Interface changes in a nanobody designed against a SET domain protein

The target was a SET domain-containing protein from the PVC group, or possibly one domain of it.

Target sequence: MTLVRIEIGQSAIHGIGCFAKEPIKKGQMVWRFDEQFDRVLKKEFVNSLPAGAKENLLTYAYVSKTTGDYILSSDDTKFTNHSNTPNISCFVPDGCTGNELVCFANQDIAIGEEMTNDYRDFDVDPYDVESVINGPVSLP

Starting nanobody, numbered sequentially along the chain: QVQLQESGGGLVQAGGSLRLSCAASGSFFGIYWITWYRQAPGKQREWVATMISESDLDYASSVEGRFTLSRDNAKNTVYLQMNSLKPEDTAVYYCNLRIRRIKYWGQGTQVTVSS

Backbone model:
């Protein structure tokens, strides 16, 4: 769930990006999971989807390190691009089972600046060589 | 549908060179996040190199200075130039394309380095 005002538009990084509509201060929380606002989807349900819906979901959802469930942001923050030098840092808070992802600005972000994060900080990155040998990995 | 095709593998003597290609088709956004992995028989998959952009490149320490990533945007293709090849570079090499959080894999290309 976004905690700041955002807009989508053409990205200099890739495709459609997410842009700040207000000034954001370093250390400000910009996103948190909300179980009423965001979508939680079980792997069995995702695997049963028609090919078009599955491809779309797998493009924008992340896999929770905590639960292994797919989580889809219900707002335009799903268009946030990856960067190795992001202006947003995401993590799962320590100390509680059932904690989910939170995201903070790691620097000041100006109005109209593209918001980026490191997908490797929060998404489970499954590599499966057997899936590569037997066909496309991401779309069973 | 996005598809990846690897090519350029083969048999080469130690100290030789090969250039691997990863060609993407069916991607309207082009190539943006390409990663090379390799796997030798009985070994776990090993990360080799990643290209996020032409200016955002990263290499495994085992290949740094010997392997070089490049791209041809007109052909939707990423290259892995492999120089000073060693017998321990022998593996099946896989390319991976990531479009946001979805991943696509090629079928792999065999590289064999003889001593």

Every structure and outcome here was computed by a structure prediction model, and nothing was measured in a lab.

1. The first trial was Y32I/D56E/K103G. In the nanobody, Y32 (CDR1) lay against target H14, D56 (CDR2) hydrogen-bonded to target N84, and K103 (CDR3) formed a salt bridge with target D125. The combination was computed to be strongly unfavorable, so the starting sequence remained the working design. No reliable binding pose emerged. Losing the lysine's charge may have mattered, but its effect could not be separated from the others.

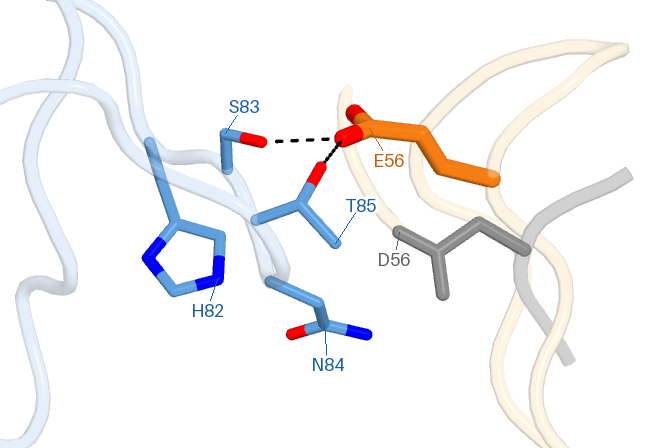
D56E near target H82, S83 and N84, with the old side chain gray, the new one orange and target residues blue. In every panel, a dashed line is a polar contact in that particular model; the text counts only contacts that most of the models share.

2. Next came F29A/Y32F/R100E/K103R. Binder F29 (CDR1) touched target H14 and G15, Y32 touched H14, and K103 paired with D125. R100 (CDR3) rested against target T59, Y60 and F79, hydrogen-bonding to N81 and the I16 and F79 backbones. This set was computed to be highly unfavorable and was dropped. The nanobody could not be placed with confidence. R100E was a plausible culprit, since glutamate reverses the charge and cannot donate arginine's hydrogen bonds.

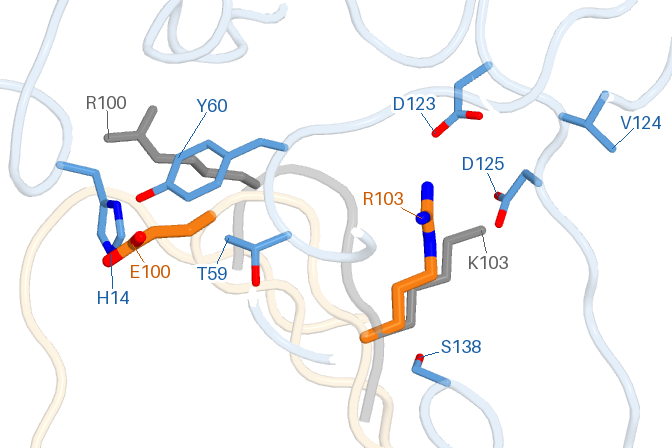
R100E/K103R overlaid on the working design's pose, with target H14, T59, Y60, D123 and D125.

3. R98K changed a CDR3 arginine that leaned on target Y119 and formed a salt bridge with D123. On its own, it was computed to be strongly unfavorable, and R98 stayed. There was no trustworthy pose to inspect. Since lysine keeps the positive charge, the position probably depended on arginine's reach or its flat guanidinium group.

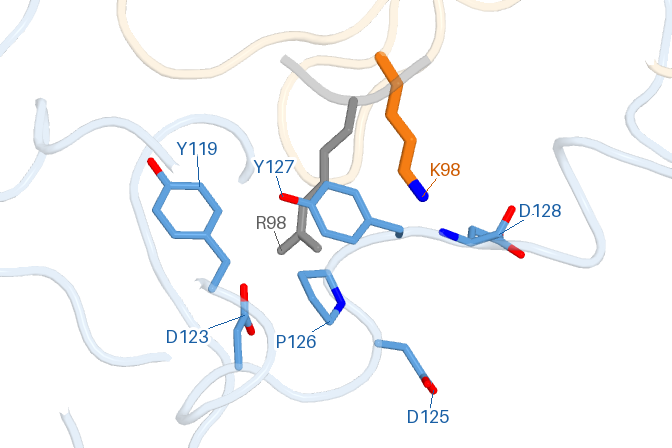
R98K beside target Y119, D123 and D125.

4. R100M replaced the binder arginine that hydrogen-bonded to target I16, F79 and N81. The computed effect was neutral, and the change was not adopted. Methionine lost those bonds but fitted against target H14, T59, Y60 and F79, while binder R101 gained a hydrogen bond to the target K78 backbone. Packing by a long side chain, perhaps helped by that new bond, apparently compensated.

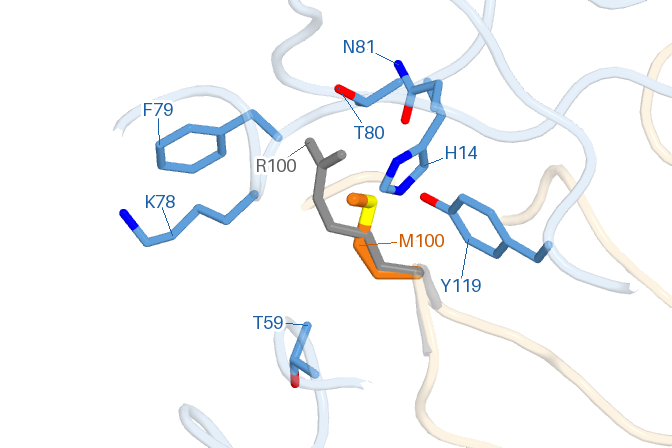
R100M among target H14, T59, F79 and N81.

5. R101H altered the next CDR3 residue, which touched target Y62, Y119 and F122 and hydrogen-bonded to the T59 and Y60 backbones. It was computed to be favorable and entered the working design. In a shifted pose, histidine kept the main-chain bond to target T59, nestled among T59, Y60, A61, Y119 and F122, and hydrogen-bonded to D123. A compact polar ring probably suited this aromatic site with an acid at its edge.

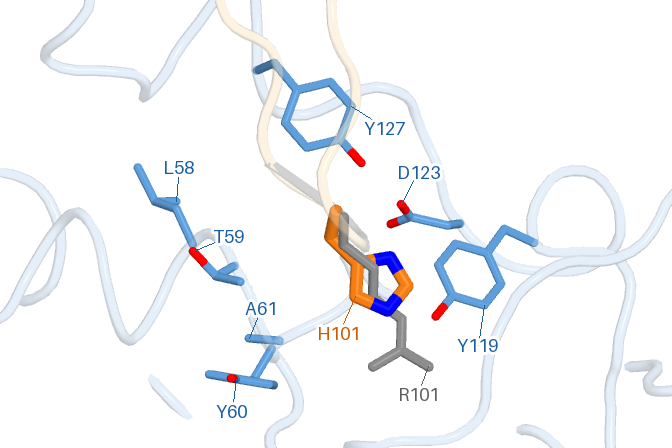
R101H with target T59, Y60, A61, Y119 and D123.

6. I52F/I102M changed a CDR2 isoleucine touching target H82 and a CDR3 isoleucine touching target E55, L58 and T59. The pair was computed to be favorable, and both were carried forward. F52 spread across target H82, N84 and R120, while M102 left E55 and made a main-chain hydrogen bond with L58. Either the broader aromatic surface or the added backbone pairing could have supplied the gain.

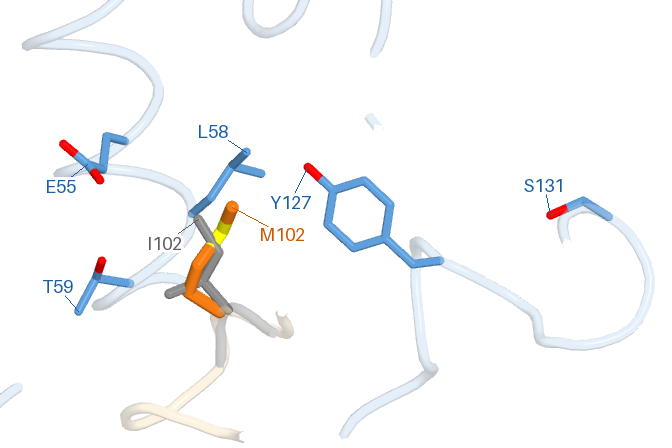
I102M next to target E55, L58 and T59.

7. Y32N/H101R/K103H followed. Binder Y32 now touched target I13 and H14, H101 hydrogen-bonded to D123, and K103 paired with D125. Computed to be very unfavorable, the set was discarded. N32 reached only target H14, R101 lacked the D123 bond, and H103 found no lasting partner. Binder F29 also lost target H14, and R100 lost Y119. Weaker engagement of the target's acidic loop likely contributed.

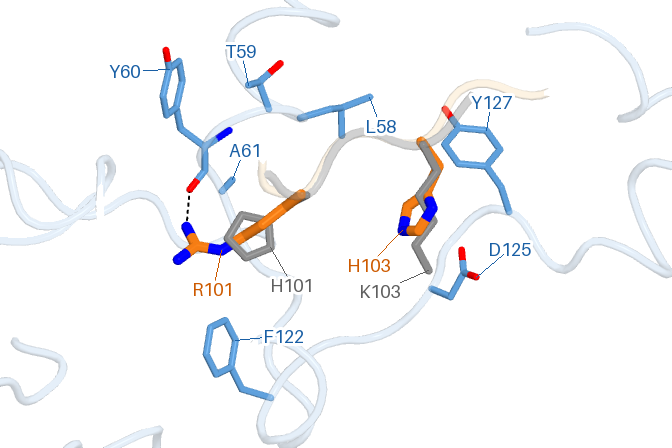
H101R/K103H with target T59, Y60, F122 and D125.

8. G30R put a long, charged side chain on a CDR1 position that only grazed target H14. The outcome was computed to be neutral, so glycine stayed. The pose moved and binder R100 picked up a contact with H14, but R30 itself still only brushed that residue. The added charge seemingly had nothing to pair with.

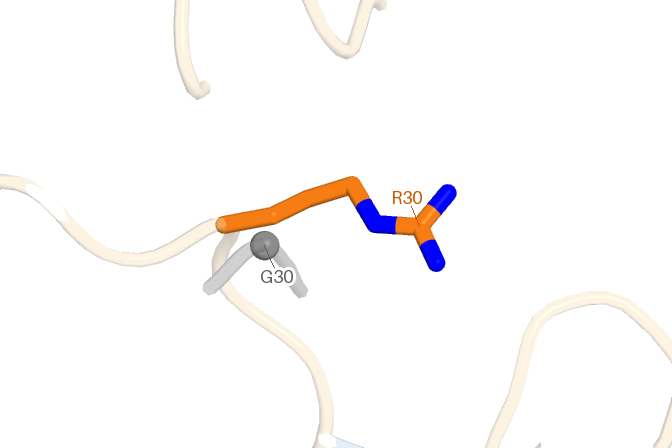
G30R, with no target residue close enough to be drawn.

9. H101R was then tried alone, removing the histidine that sat along target T59 to Y62 and hydrogen-bonded to D123. This reversal was computed to be unfavorable, and H101 was retained. Arginine kept the main-chain bond to target T59 but lost the D123 bond and the packing against T59, Y60 and A61. Binder R98 and R100 also came away from target Y119. This supported a better fit for histidine, and suggested that the other changes in trial 7 had added to its larger penalty.

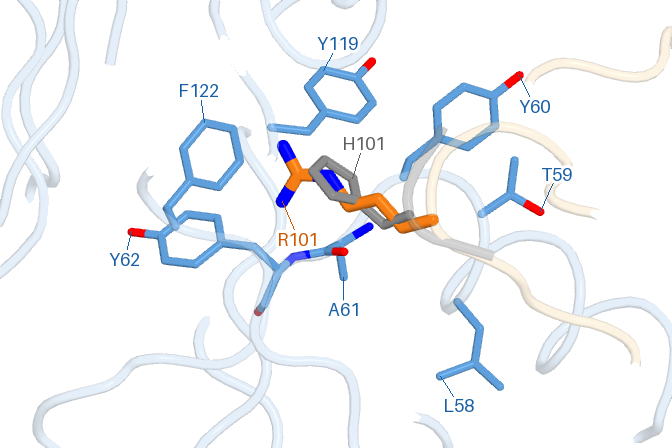
H101R among target T59, Y60, A61, Y62, Y119 and F122.

10. F52N/R100P replaced the binder ring covering target H82, N84 and R120 and the arginine bonded to target I16, F79 and N81. The result was computed to be strongly unfavorable, and neither was kept. No dependable pose was found. Proline may have distorted CDR3 just ahead of its backbone pairing with the target, although losing the phenylalanine could also have hurt.

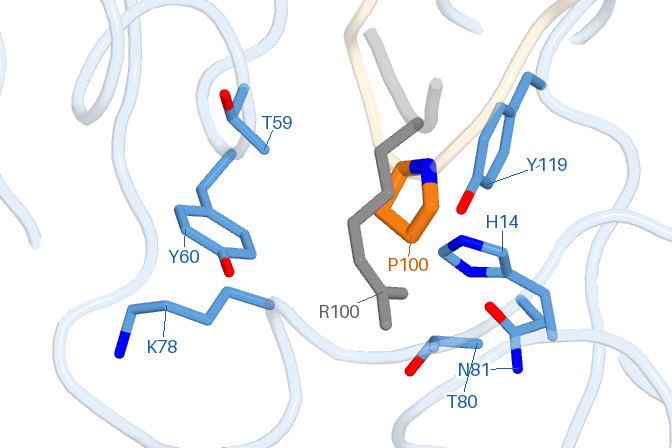
R100P near target H14, T59, Y60 and N81.

11. F52I/I99L/H101R/M102I amounted to the starting sequence plus I99L. Binder I99 (CDR3) had skimmed target H14 and T59, F52 had covered H82, N84 and R120, and H101 and M102 had hydrogen-bonded to D123 and L58, respectively. The variant was computed to be far less favorable than the working design and was set aside. I52 touched only target R120, L99 met H14, and I102 kept the L58 bond. R101 lacked the D123 bond, while framework Y37 gained one to the target Y127 backbone. The losses at 52 and 101 probably outweighed the additions.

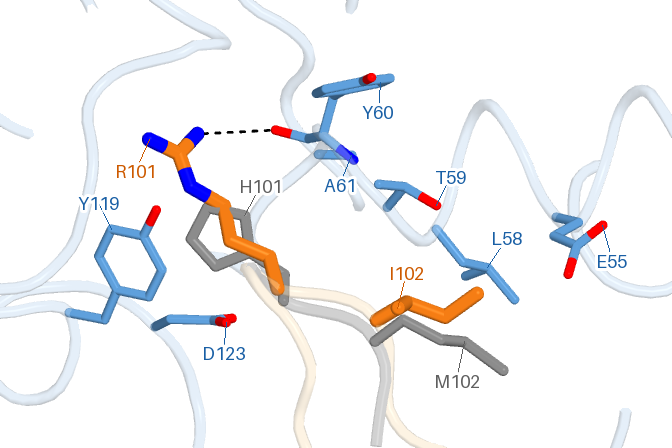
H101R/M102I with target E55, L58, T59, Y119 and D123.

12. R100Y/Y104H changed the binder arginine bonded to target I16, F79 and N81, along with a CDR3 tyrosine hydrogen-bonded to target E55. Together they were computed to be neutral, leaving the working design as it was. In a shifted pose, Y100 lay against target H14, T59, Y60 and F79 and bonded to the I16 backbone. H104 had no stable contact, and binder H101 lost its packing on T59. As with methionine, a large uncharged residue seemed able to fill position 100.

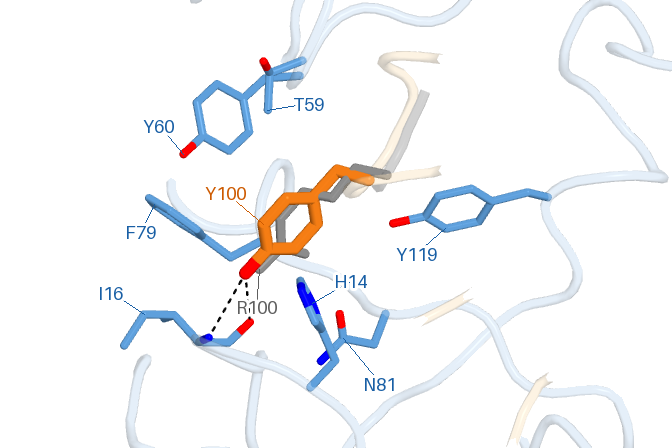
R100Y among target H14, I16, T59, Y60 and F79.

13. W33L/R100E/H101K came next. Binder W33 (CDR1) had rested on target H82, Y119 and R120, while R100 and H101 had lined T59 and Y60 and bonded to N81 and D123, respectively. These changes were computed to be heavily unfavorable and were rejected. The pose was too uncertain to read. Glutamate at 100 was again suspect, but the rings at 33 and 101 had been removed too.

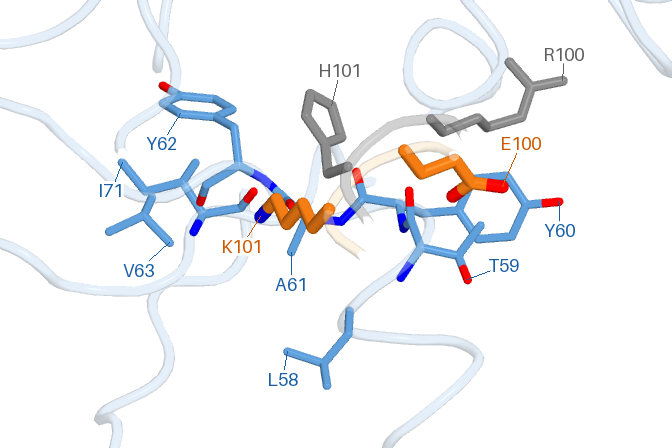
R100E/H101K overlaid on the working design's pose, with target L58, T59, Y60, A61 and Y62.

14. F29Y/F52H made two binder rings more polar: F29 on target H14 and G15, and F52 on target H82, N84 and R120. The computed effect was strongly unfavorable, and both phenylalanines stayed. The nanobody shifted, leaving Y29 without a consistent contact and H52 only skimming its former partners. Binder Y32 lost target I13 and H101 lost its packing on T59, although binder I31 gained Y119. Histidine may have been too small or polar for that surface, but F29Y could have shared the blame.

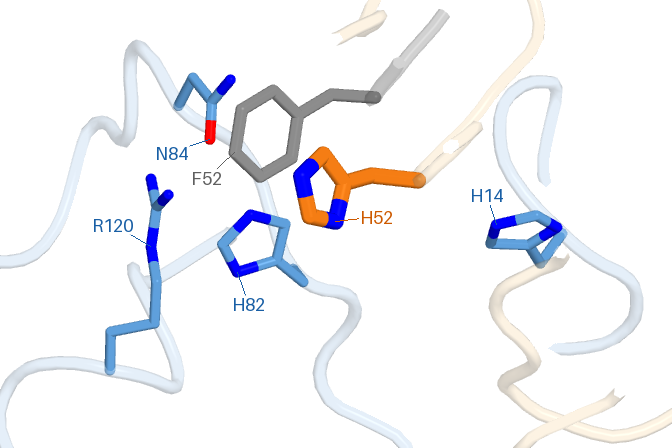
F52H beside target H82, N84 and R120.

15. G30F/Y32T/W33M rearranged the bulk in CDR1. Binder G30 had grazed target H14, Y32 had touched I13 and H14, and W33 had covered H82, Y119 and R120. The set was computed to be favorable and became the working design. The pose shifted: F30 took up target H14 as F29 let go, T32 moved to H82 and Y119, and M33 touched H82 and R120. Binder R98 left Y119. In the framework, Q39 hydrogen-bonded to the target V137 backbone, Q44 touched P136, and R45 formed a salt bridge with D128. The benefit may have come from reseating the whole nanobody.

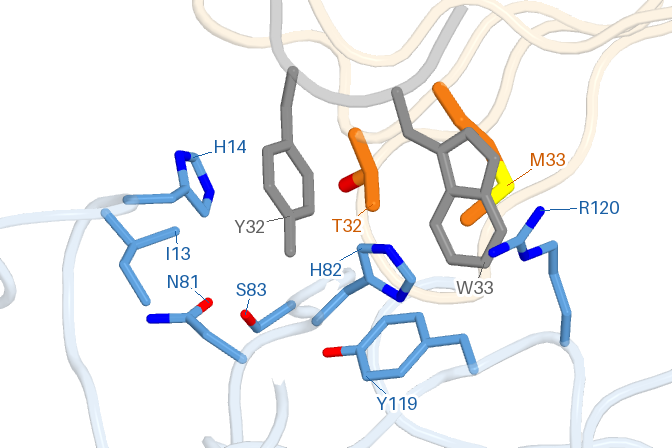
Y32T/W33M with target H14, H82, Y119 and R120.

16. R100L/H101V/K103I put aliphatic side chains into CDR3. Binder R100 had hydrogen-bonded to target H14, I16, F79 and N81, H101 had bonded to D123, and K103 now paired with D123 and touched D125. This trial was computed to be severely unfavorable and went no further. No credible pose remained. Since methionine had been tolerated at 100, stripping the polar groups from all three positions was a likelier cause than losing that charge alone.

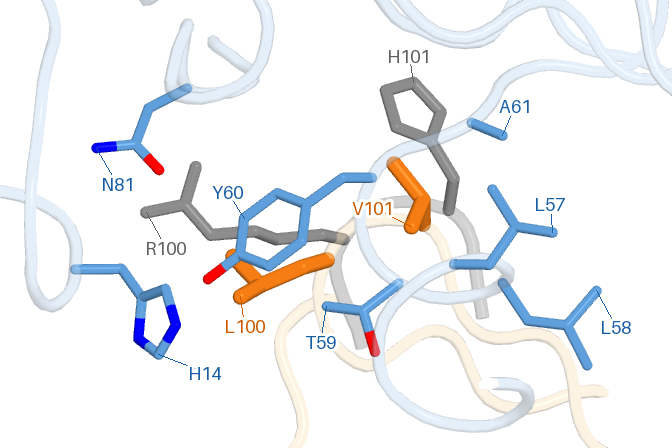
R100L/H101V overlaid on the working design's pose, with target H14, T59, Y60, A61 and N81.

17. M102A trimmed a binder residue that touched target E55 and L58 and shared a main-chain hydrogen bond with L58. It was computed to be neutral, and the working design was unchanged. Alanine lost E55 but kept both interactions with L58, suggesting that the backbone did most of the work here.

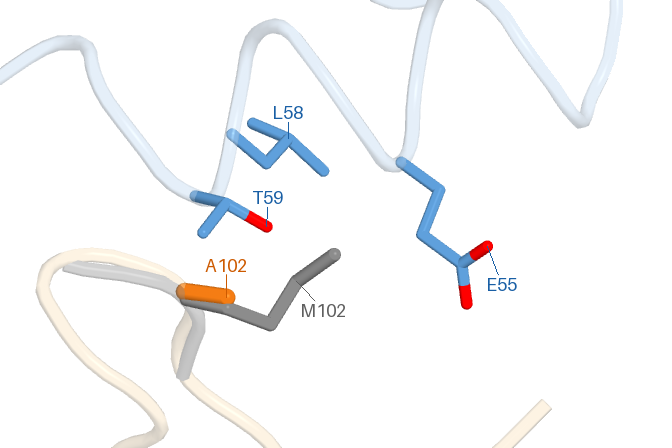
M102A next to target E55, L58 and T59.

18. F29S/S55G/M102A/K103R spanned all three CDRs. Binder F29 and S55 had no persistent contacts, M102 touched target E55 and L58, and K103 paired with D123 while touching D125. The combination was computed to be favorable and was kept. R103 formed salt bridges with both target D123 and D125 and hydrogen-bonded to the D123 backbone. S29 brushed target H14, G55 stayed clear, and A102 held L58. Framework Q39 gained a bond to the target L139 backbone, and R45 a salt bridge with D125. Binder M33 lost target R120, and R98 and R100 lost bonds to the D123 and H14 backbones, respectively. Fuller pairing with the acidic loop was a plausible reason for the gain, though K103R was never tested alone.

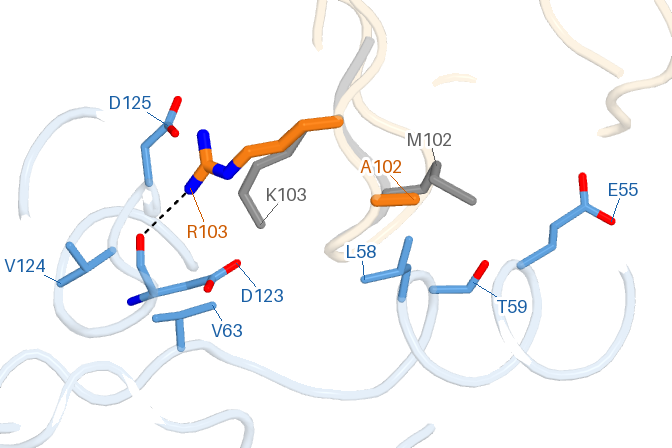
M102A/K103R with target L58, T59, D123 and D125.

The best design overall came from trial 18 and carried F29S/G30F/Y32T/W33M/I52F/S55G/R101H/I102A/K103R. It was computed to be far more favorable than the start, with moderate confidence in its predicted interface.

Final sequence: QVQLQESGGGLVQAGGSLRLSCAASGSFSFITMITWYRQAPGKQREWVATMFSEGDLDYASSVEGRFTLSRDNAKNTVYLQMNSLKPEDTAVYYCNLRIRHARYWGQGTQVTVSS

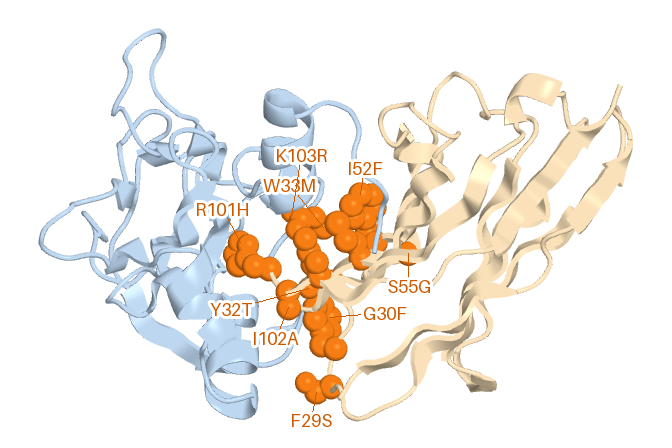
The whole final complex, with the target pale blue, the binder pale orange and side chains that differ from the start as orange spheres.

Against this target, the predictions favored a CDR3 that paired its backbone with target L58 and T59 and offered polar partners to D123 and D125. The clearest preferences, from single changes, were arginine over lysine at binder position 98 and histidine over arginine at 101. Arginine at 103 reached both acids. Position 100 accepted arginine, methionine or tyrosine against target T59, Y60 and F79, while alanine was enough at 102.

Outside CDR3, the support came from combined changes. The favored design had phenylalanine at binder position 52 over target H82, N84 and R120, another at 30 against I13 and H14, and threonine and methionine at 32 and 33 beside H82. Framework Q39, Q44, R45, Y94 and W105 extended the interface along the target's C-terminal stretch, with R45 pairing with D125 and D128.

The predictions argued directly against R98K and H101R in the binder. They also disfavored glutamate, proline or leucine at 100, smaller or more polar replacements for F52, and loss of the positive charge at 103, although each of those appeared only alongside other changes.